Student: The target is an ABM domain-containing protein from Saccharomonospora viridis, possibly just one domain of it, and the binder is a nanobody.

Target sequence: MEIRAIAEMRIKPGVEIATVVECARQISSRAEEQDSATIAHNYYVDANRRLLVAHEHYEDSEAMIAHLNNMDPDVTQTLMSSVEVLSMRIFGKVSDELREMLTDFGSPSSSISSVGFTRR

Starting nanobody: EVQLQASGGGLVQAGGSLRLSCAASGSSFFIISMAWYRQSPGKERELVAKSRLVGTEYADSVKGRFTISNDAAKNTVDLQMNSLKPEDTAVYYCNAKLFVSTRGGVRLEDVWGQGTQVTVSS

A model of the two together, with the target as the first chain:
């Protein structure tokens, strides 16, 4: 089952938004190059509200685990020290291994079933 | 390699306060949680407080008296302990879960600091 994740983050006062955007660009670019089972990894910025939103899409739980184990720790630490995480939500059937890994990120909710469709 | 260094323990009278601090050092890591555990003689180690990327968690026995806070820029987590009681006497350990760069790639690791003694006298 595919996994989707949405993380909402507030950019801390005094942090240059360009710094945060560059970290996000590096994470997304590395995932595009190296994480072939990551379907999408996008960041959206609202500069006026100082919001950064990540939209992530993985083929399955193994794909998300592989992405997490391949992120550059220095770039990721710079990003995460520059923001406050407001929420993190996971959609899809999360494997036991992925759930254990995500426990220390916070208390993410997960949803197994859906109603709806995706037009290509 | 990542190391955790804890400090701030000691002897204090009941009703007093102490502040513990834990700093992570090393190269190329990303911390996803930091926590304080404690262990009294003859008892199992128990969680006291945990700070995750989203949210905090406290043991029921310390809620309202202890406050965990982190400073991601300094890679530190502090535990402010107020209204201390003799039953808070224990060795306190800091813990971090983090991704770290190794020669074989990035790995999720669980790192522990050395304990610091807190003694609360009546």
């Amino acid at each position: 089952m595919e996994i989707r994740a949405i993380a909402e983050m507030r950019i801390k006062p005094g942090v240059e938004i360009a710094t945060v955007v560059e970290c996000a660009r590096q994470i997304s670019s590395r995932a595009e190059e190296q994480d072939s089972a990551t379907i999408a990894h996008n960041y959206y910025v609202d500069a006026n509200r100082r919001l950064l939103v990540a939209h992530e899409h993985y083929e399955d739980s193994e794909a998300m685990i592989a992405h997490l184990n391949n992120m550059d720790p220095d770039v990721t630490q710079t990003l995460m020290s520059s923001v406050e995480v407001l929420s993190m939500r996971i959609f899809g059937k999360v494997s036991d291994e992925l759930r254990e890994m995500l426990t220390d990120f916070g208390s993410p909710s997960s949803s197994i079933s859906s109603v709806g469709f995706t037009r290509r | 390699e990542v190391q955790l260094q804890a400090s701030g323990g000691g002897l204090v009278q009941a009703g007093g306060s102490l502040r513990l601090s834990c700093a992570a050092s090393g190269s190329s890591f990303f911390i996803i949680s930091m926590a304080w555990y404690r262990q009294s003689p003859g008892k199992e180690r128990e969680l006291v407080a945990k700070s995750r990327l989203v949210g905090t968690e406290y043991a029921d026995s310390v809620k309202g008296r202890f406050t965990i806070s982190n400073d991601a820029a300094k890679n530190t987590v502090d535990l402010q302990m107020n209204s201390l009681k003799p039953e808070d006497t224990a060795v306190y350990y800091c813990n971090a879960k983090l991704f770290v760069s190794t020669r074989g790639g990035v790995r999720l690791e669980d790192v522990w600091g050395q304990g610091t003694q807190v003694t609360v006298s009546s």

Where do they meet?

Tutor: Mainly on the target's helices, around Leu68 to Ser81 and Met101 to Phe105, with nearby loop and strand residues. Numbering runs sequentially along each chain, without an antibody scheme. All structures and outcomes here are computed, and none reflects a measured affinity.

Student: What does methionine in place of the binder's Arg52 do? This CDR2 arginine hydrogen-bonds to the target's Thr103 backbone and rests against Asp104, Phe105 and Gly106.

Tutor: It is predicted to strengthen binding, so the mutant becomes the running best. Met52 keeps only the Gly106 contact. Perhaps burying arginine's charge costs more than its hydrogen bond repays.

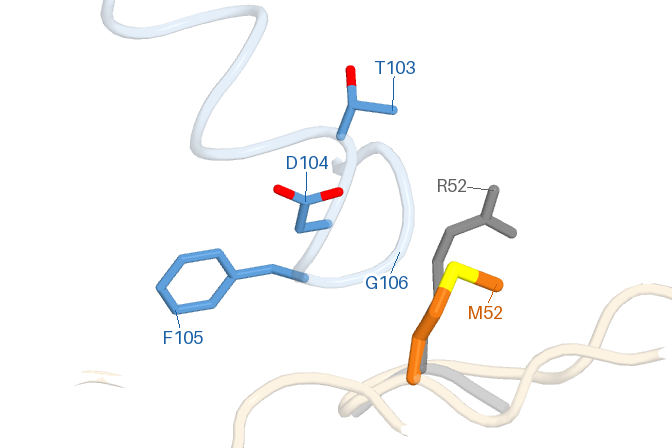
Methionine in place of Arg52 near Thr103, Asp104, Phe105 and Gly106, with the old side chain gray, the new orange and target residues blue. Throughout, dashed lines are the polar contacts of just the one model drawn; the text goes by what most predictions agree on, which may be fewer bonds.

Student: And threonine in place of Ser33, in CDR1? The serine only grazes the target's Asp104.

Tutor: Predicted binding is about the same, so serine stays. Thr33 hydrogen-bonds to the Asp104 backbone, but the binder's Lys50 loses its salt bridge to that residue, possibly cancelling the gain.

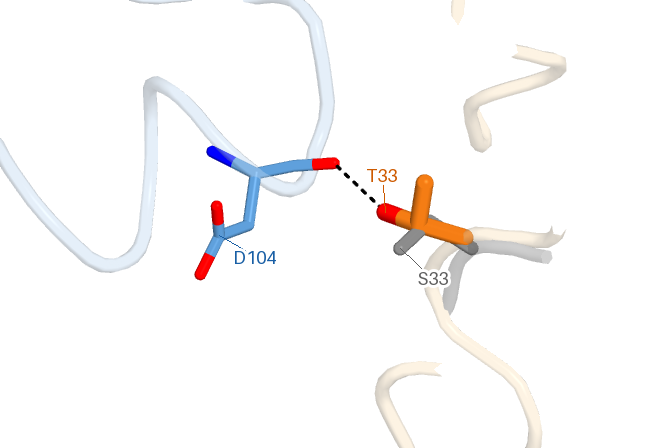
Threonine in place of Ser33, beside Asp104.

Student: What about histidine in place of Phe30, with isoleucine in place of Leu108? Phe30, in CDR1, lies against the target's Pro73, Thr76, Gln77 and Met80; Leu108, in CDR3, touches Met101.

Tutor: The pair is predicted to weaken binding greatly and is dropped. No reliable pose emerges, and neither swap can be singled out.

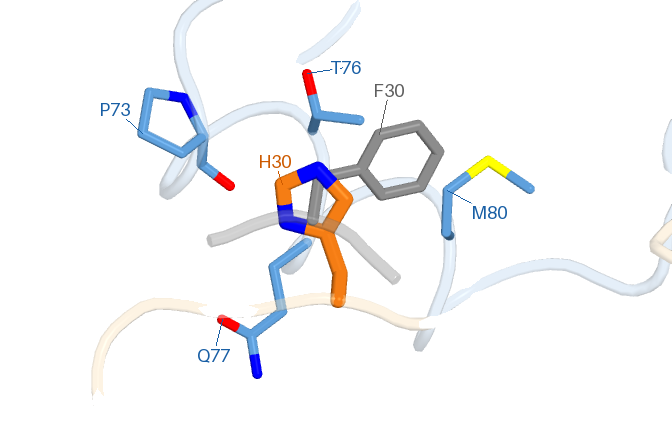
Histidine in place of Phe30, with Pro73, Thr76, Gln77 and Met80.

Student: Phenylalanine in place of Leu53? That CDR2 leucine packs against the target's Phe105 and shares a backbone hydrogen bond with it.

Tutor: This mutant is predicted to bind more weakly, so leucine remains. The ring reaches the target's Met80 and still touches Phe105, but the backbone bond goes, as does the contact from the binder's Val54 to Met88. Extra bulk probably pushes the backbones apart.

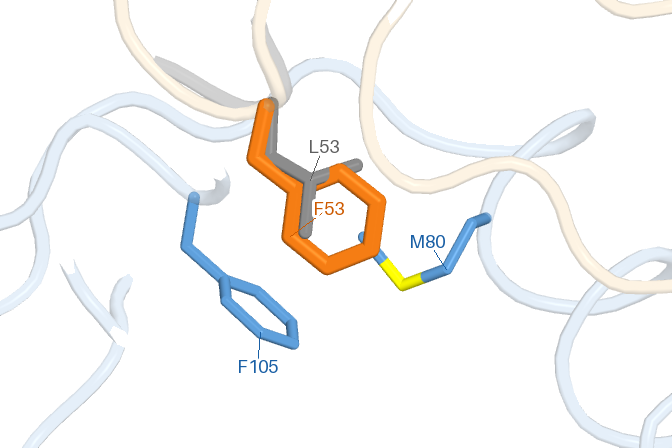
Phenylalanine in place of Leu53, near Met80 and Phe105.

Student: How about proline in place of Ser28, which hydrogen-bonds from CDR1 to the target's Asp74?

Tutor: Predicted binding hardly shifts, and the running best stands. Proline leans on Asp74 instead, suggesting the hydrogen bond is dispensable.

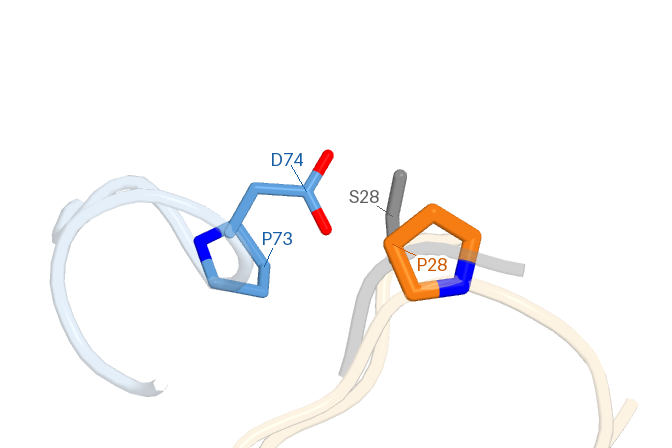
Proline in place of Ser28, near Pro73 and Asp74.

Student: In CDR3, what about alanine in place of Val106, with tyrosine in place of Leu108? The valine touches the target's Asn69 and Pro73, the leucine Met101.

Tutor: Together they are predicted to strengthen binding, and both join the running best. Ala106 makes a backbone hydrogen bond with Asn69, while Tyr108 packs against Met101 and Asp104 and hydrogen-bonds to the latter. A smaller side chain may let the loop approach while the ring covers more surface, but this mutant cannot divide the credit.

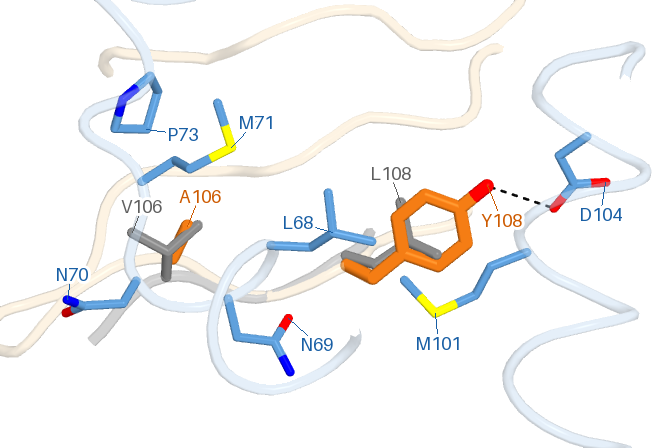
Alanine in place of Val106 and tyrosine in place of Leu108, near Asn69, Pro73, Met101 and Asp104.

Student: And proline in place of Ile32, the CDR1 residue lying against the target's Asp104 and Phe105?

Tutor: The mutant is predicted to bind more tightly and takes over as the running best. Pro32 touches only Phe105, but the binder's Phe99 and Tyr108 now reach that ring too. Compact, rigid proline may let them gather around it.

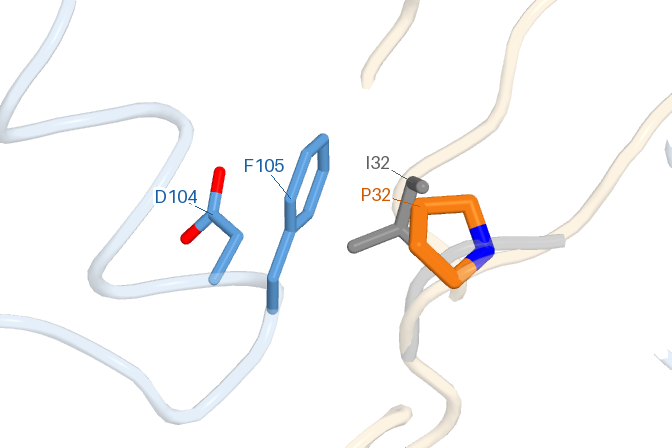
Proline in place of Ile32, beside Asp104 and Phe105.

Student: What of aspartate in place of Phe30, whose ring covers the target's Pro73, Thr76, Gln77 and Met80?

Tutor: That is predicted to weaken binding sharply, and phenylalanine stays. The complex has no dependable pose. A negative charge plausibly suits this uncharged patch poorly, especially with the target's Asp74 nearby.

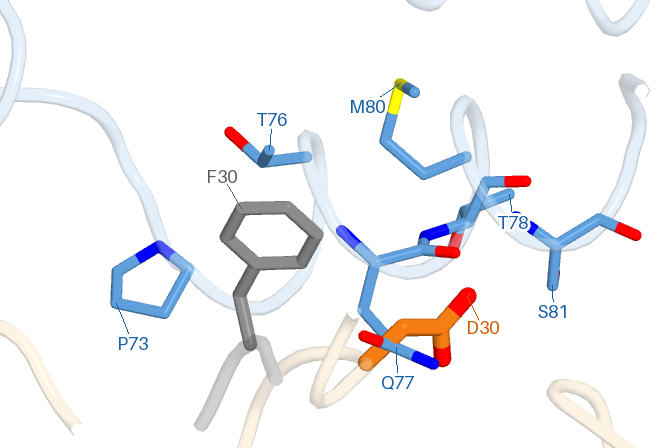
Aspartate in place of Phe30, overlaid on the earlier design's pose near Pro73, Thr76, Gln77 and Met80.

Student: Suppose we put arginine in place of Phe29 and arginine in place of Tyr108? Phe29, in CDR1, brushes the target's Pro73, Asp74 and Gln77. Tyr108 contacts Met101, Phe105 and its hydrogen-bond partner Asp104.

Tutor: This mutant is predicted to bind far more weakly, so neither swap is kept. Arg29 remains peripheral. Arg108 retains Met101 and forms a salt bridge with Asp104 but leaves Phe105, which also loses its backbone bond to the binder's Leu53. That disruption may matter, though either swap could be responsible.

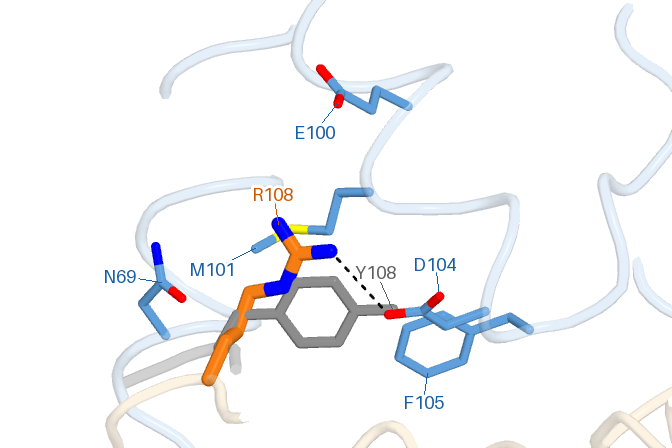
Arginine in place of Tyr108, near Met101, Asp104 and Phe105.

Student: Glutamine in place of Ser101? This CDR3 serine sits against the target's Pro73.

Tutor: Binding is predicted to be essentially unchanged, and serine is retained. Glutamine touches the same proline, so its extra length seems to add little.

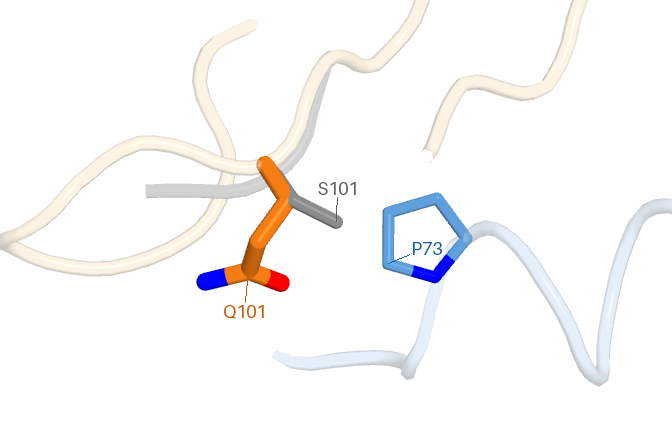
Glutamine in place of Ser101, beside Pro73.

Student: What happens with arginine in place of Met52? In the running best, methionine contacts the target's Asp104, Phe105 and Gly106.

Tutor: The reversal is predicted to weaken binding, so methionine stays. Arginine makes those contacts and regains the Thr103 backbone bond, yet forms no salt bridge with Asp104. Again, an uncharged side chain seems to fit better.

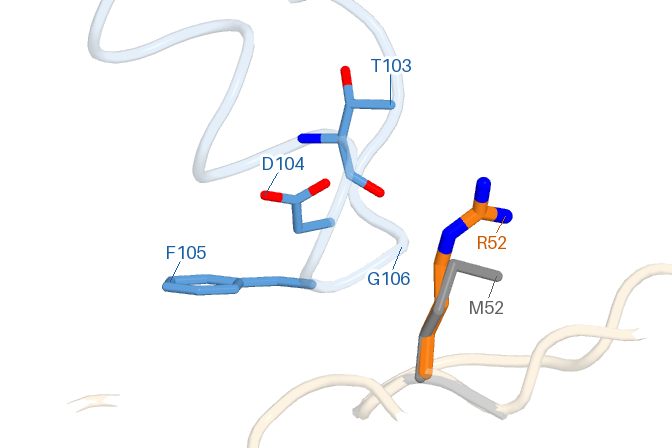
Arginine in place of Met52, near Thr103, Asp104, Phe105 and Gly106.

Student: And lysine in place of Tyr108, which spans the target's Met101, Asp104 and Phe105?

Tutor: This swap is predicted to weaken binding severely and is discarded. Lysine forms a salt bridge with Asp104 but abandons Met101 and Phe105, and Leu53's backbone bond disappears. Charge pairing apparently cannot replace the ring's packing.

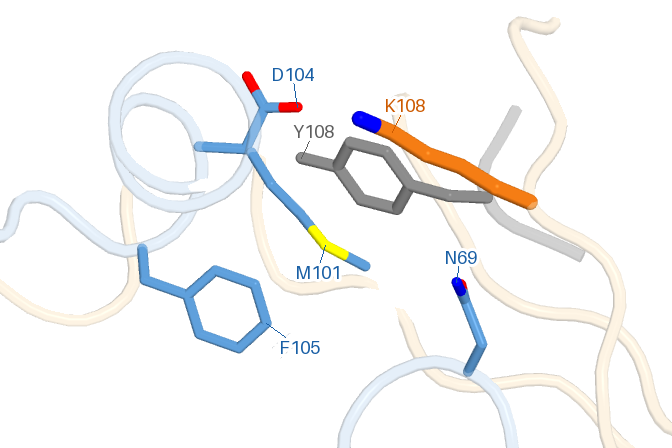
Lysine in place of Tyr108, near Met101, Asp104 and Phe105.

Student: What about serine in place of Phe30, on the target's Pro73, Thr76, Gln77 and Met80?

Tutor: Predicted binding holds about level, leaving the running best as it is. Serine keeps all but Met80, which the binder's Leu53 picks up. So the ring looks optional, and aspartate's trouble more likely comes from charge than size.

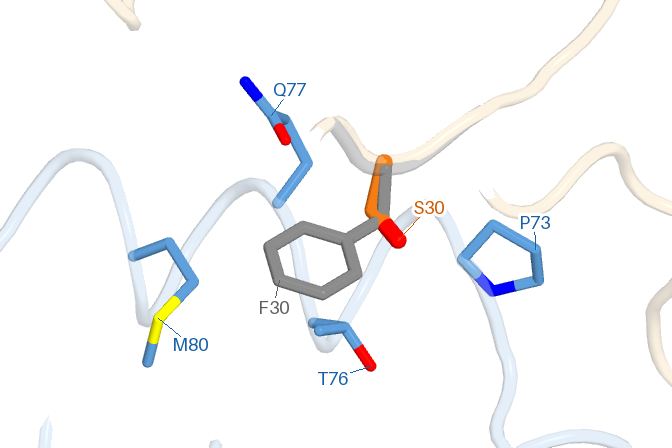
Serine in place of Phe30, with Pro73, Thr76, Gln77 and Met80.

Student: Aspartate in place of Phe29, which only skims the target's Pro73, Asp74 and Gln77?

Tutor: The mutant is predicted to bind more weakly and is set aside. Asp29 makes little contact itself, but the binder's Phe30 loses Pro73 and Gln77, and Ser101 loses Pro73. Phe29 may support the loop's shape, or Asp74 may repel the new charge.

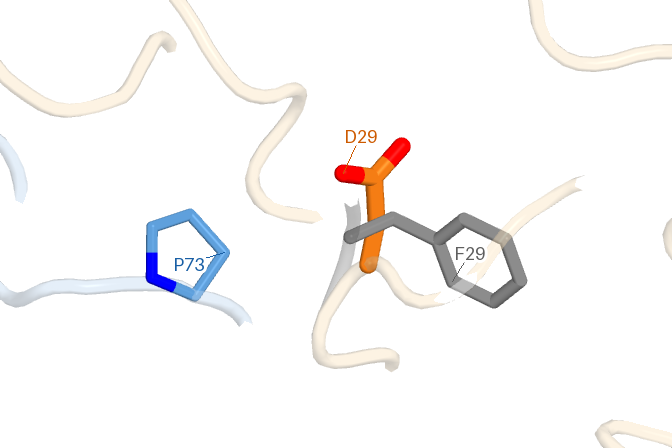
Aspartate in place of Phe29, near Pro73.

Student: How does proline in place of Phe99 fare? That CDR3 ring nestles against the target's Leu68, Met101 and Phe105.

Tutor: It is predicted to weaken binding greatly, so phenylalanine is kept. Proline makes no lasting target contact, and the binder's Asn75 loses its hydrogen bond to Gln77. The swap probably empties a hydrophobic pocket and may distort the loop.

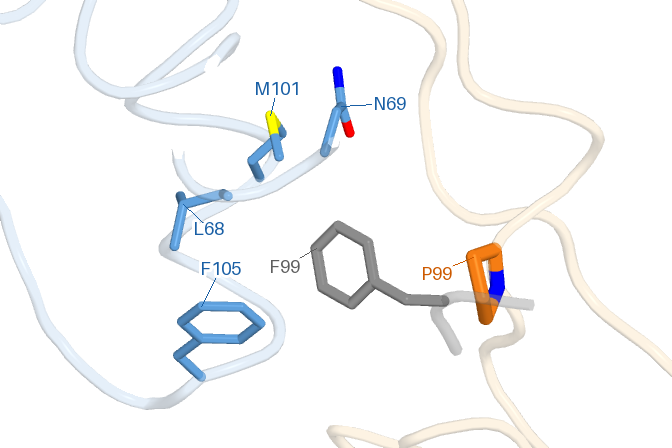
Proline in place of Phe99, with Leu68, Asn69, Met101 and Phe105.

Student: And leucine in place of Tyr108, with its packing on the target's Met101 and Phe105 and its hydrogen bond to Asp104?

Tutor: With leucine restored, the design is predicted to bind much more weakly. Leu108 touches only Met101, and new bonds to Asp104 from the binder's Ser33 and Lys50 do not appear to compensate. This isolates tyrosine's value in the running best, while Ala106's own contribution remains unknown.

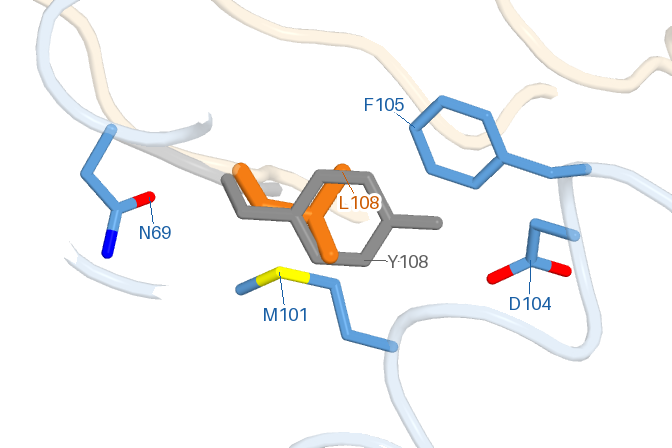
Leucine in place of Tyr108, near Met101, Asp104 and Phe105.

Student: Which design is best overall?

Tutor: The one carrying Pro32, Met52, Ala106 and Tyr108. It has a confidently modelled interface and is predicted to bind far more tightly than the starting nanobody.

Final sequence: EVQLQASGGGLVQAGGSLRLSCAASGSSFFIPSMAWYRQSPGKERELVAKSMLVGTEYADSVKGRFTISNDAAKNTVDLQMNSLKPEDTAVYYCNAKLFVSTRGGARYEDVWGQGTQVTVSS

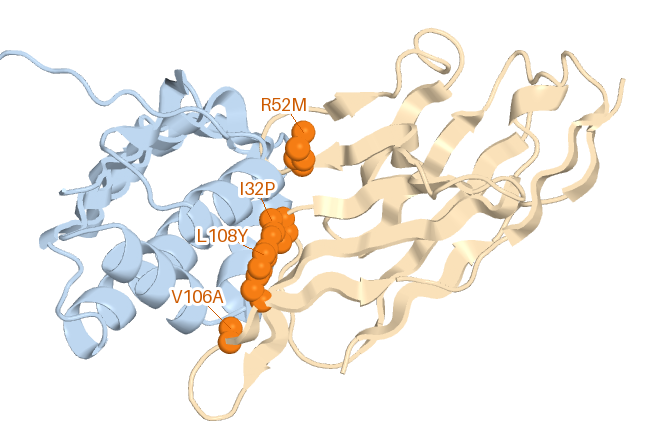
The whole final complex, target pale blue and binder pale orange, with side chains that differ from the start as orange spheres.

Student: So what does this target want from a binder?

Tutor: The predictions favor enclosing the target's Phe105 and neighboring Met101. On the binder, that means phenylalanine at 99, compact proline at 32, uncharged methionine at 52, and tyrosine at 108, which both packs and hydrogen-bonds to Asp104. Leucine at 53 preserves backbone pairing with Phe105. Lys97's salt bridge to Asp104 and the framework's hydrogen bonds to Gln77 are also present, though no swap tests them directly.

Binder positions 28, 33 and 101 tolerate the swaps tried, and 30 accepts phenylalanine or serine. The predictions argue against aspartate at 29 or 30, arginine at 52, a bulky ring at 53, proline at 99, and trading Tyr108 for leucine or a positive charge, even one that makes a salt bridge.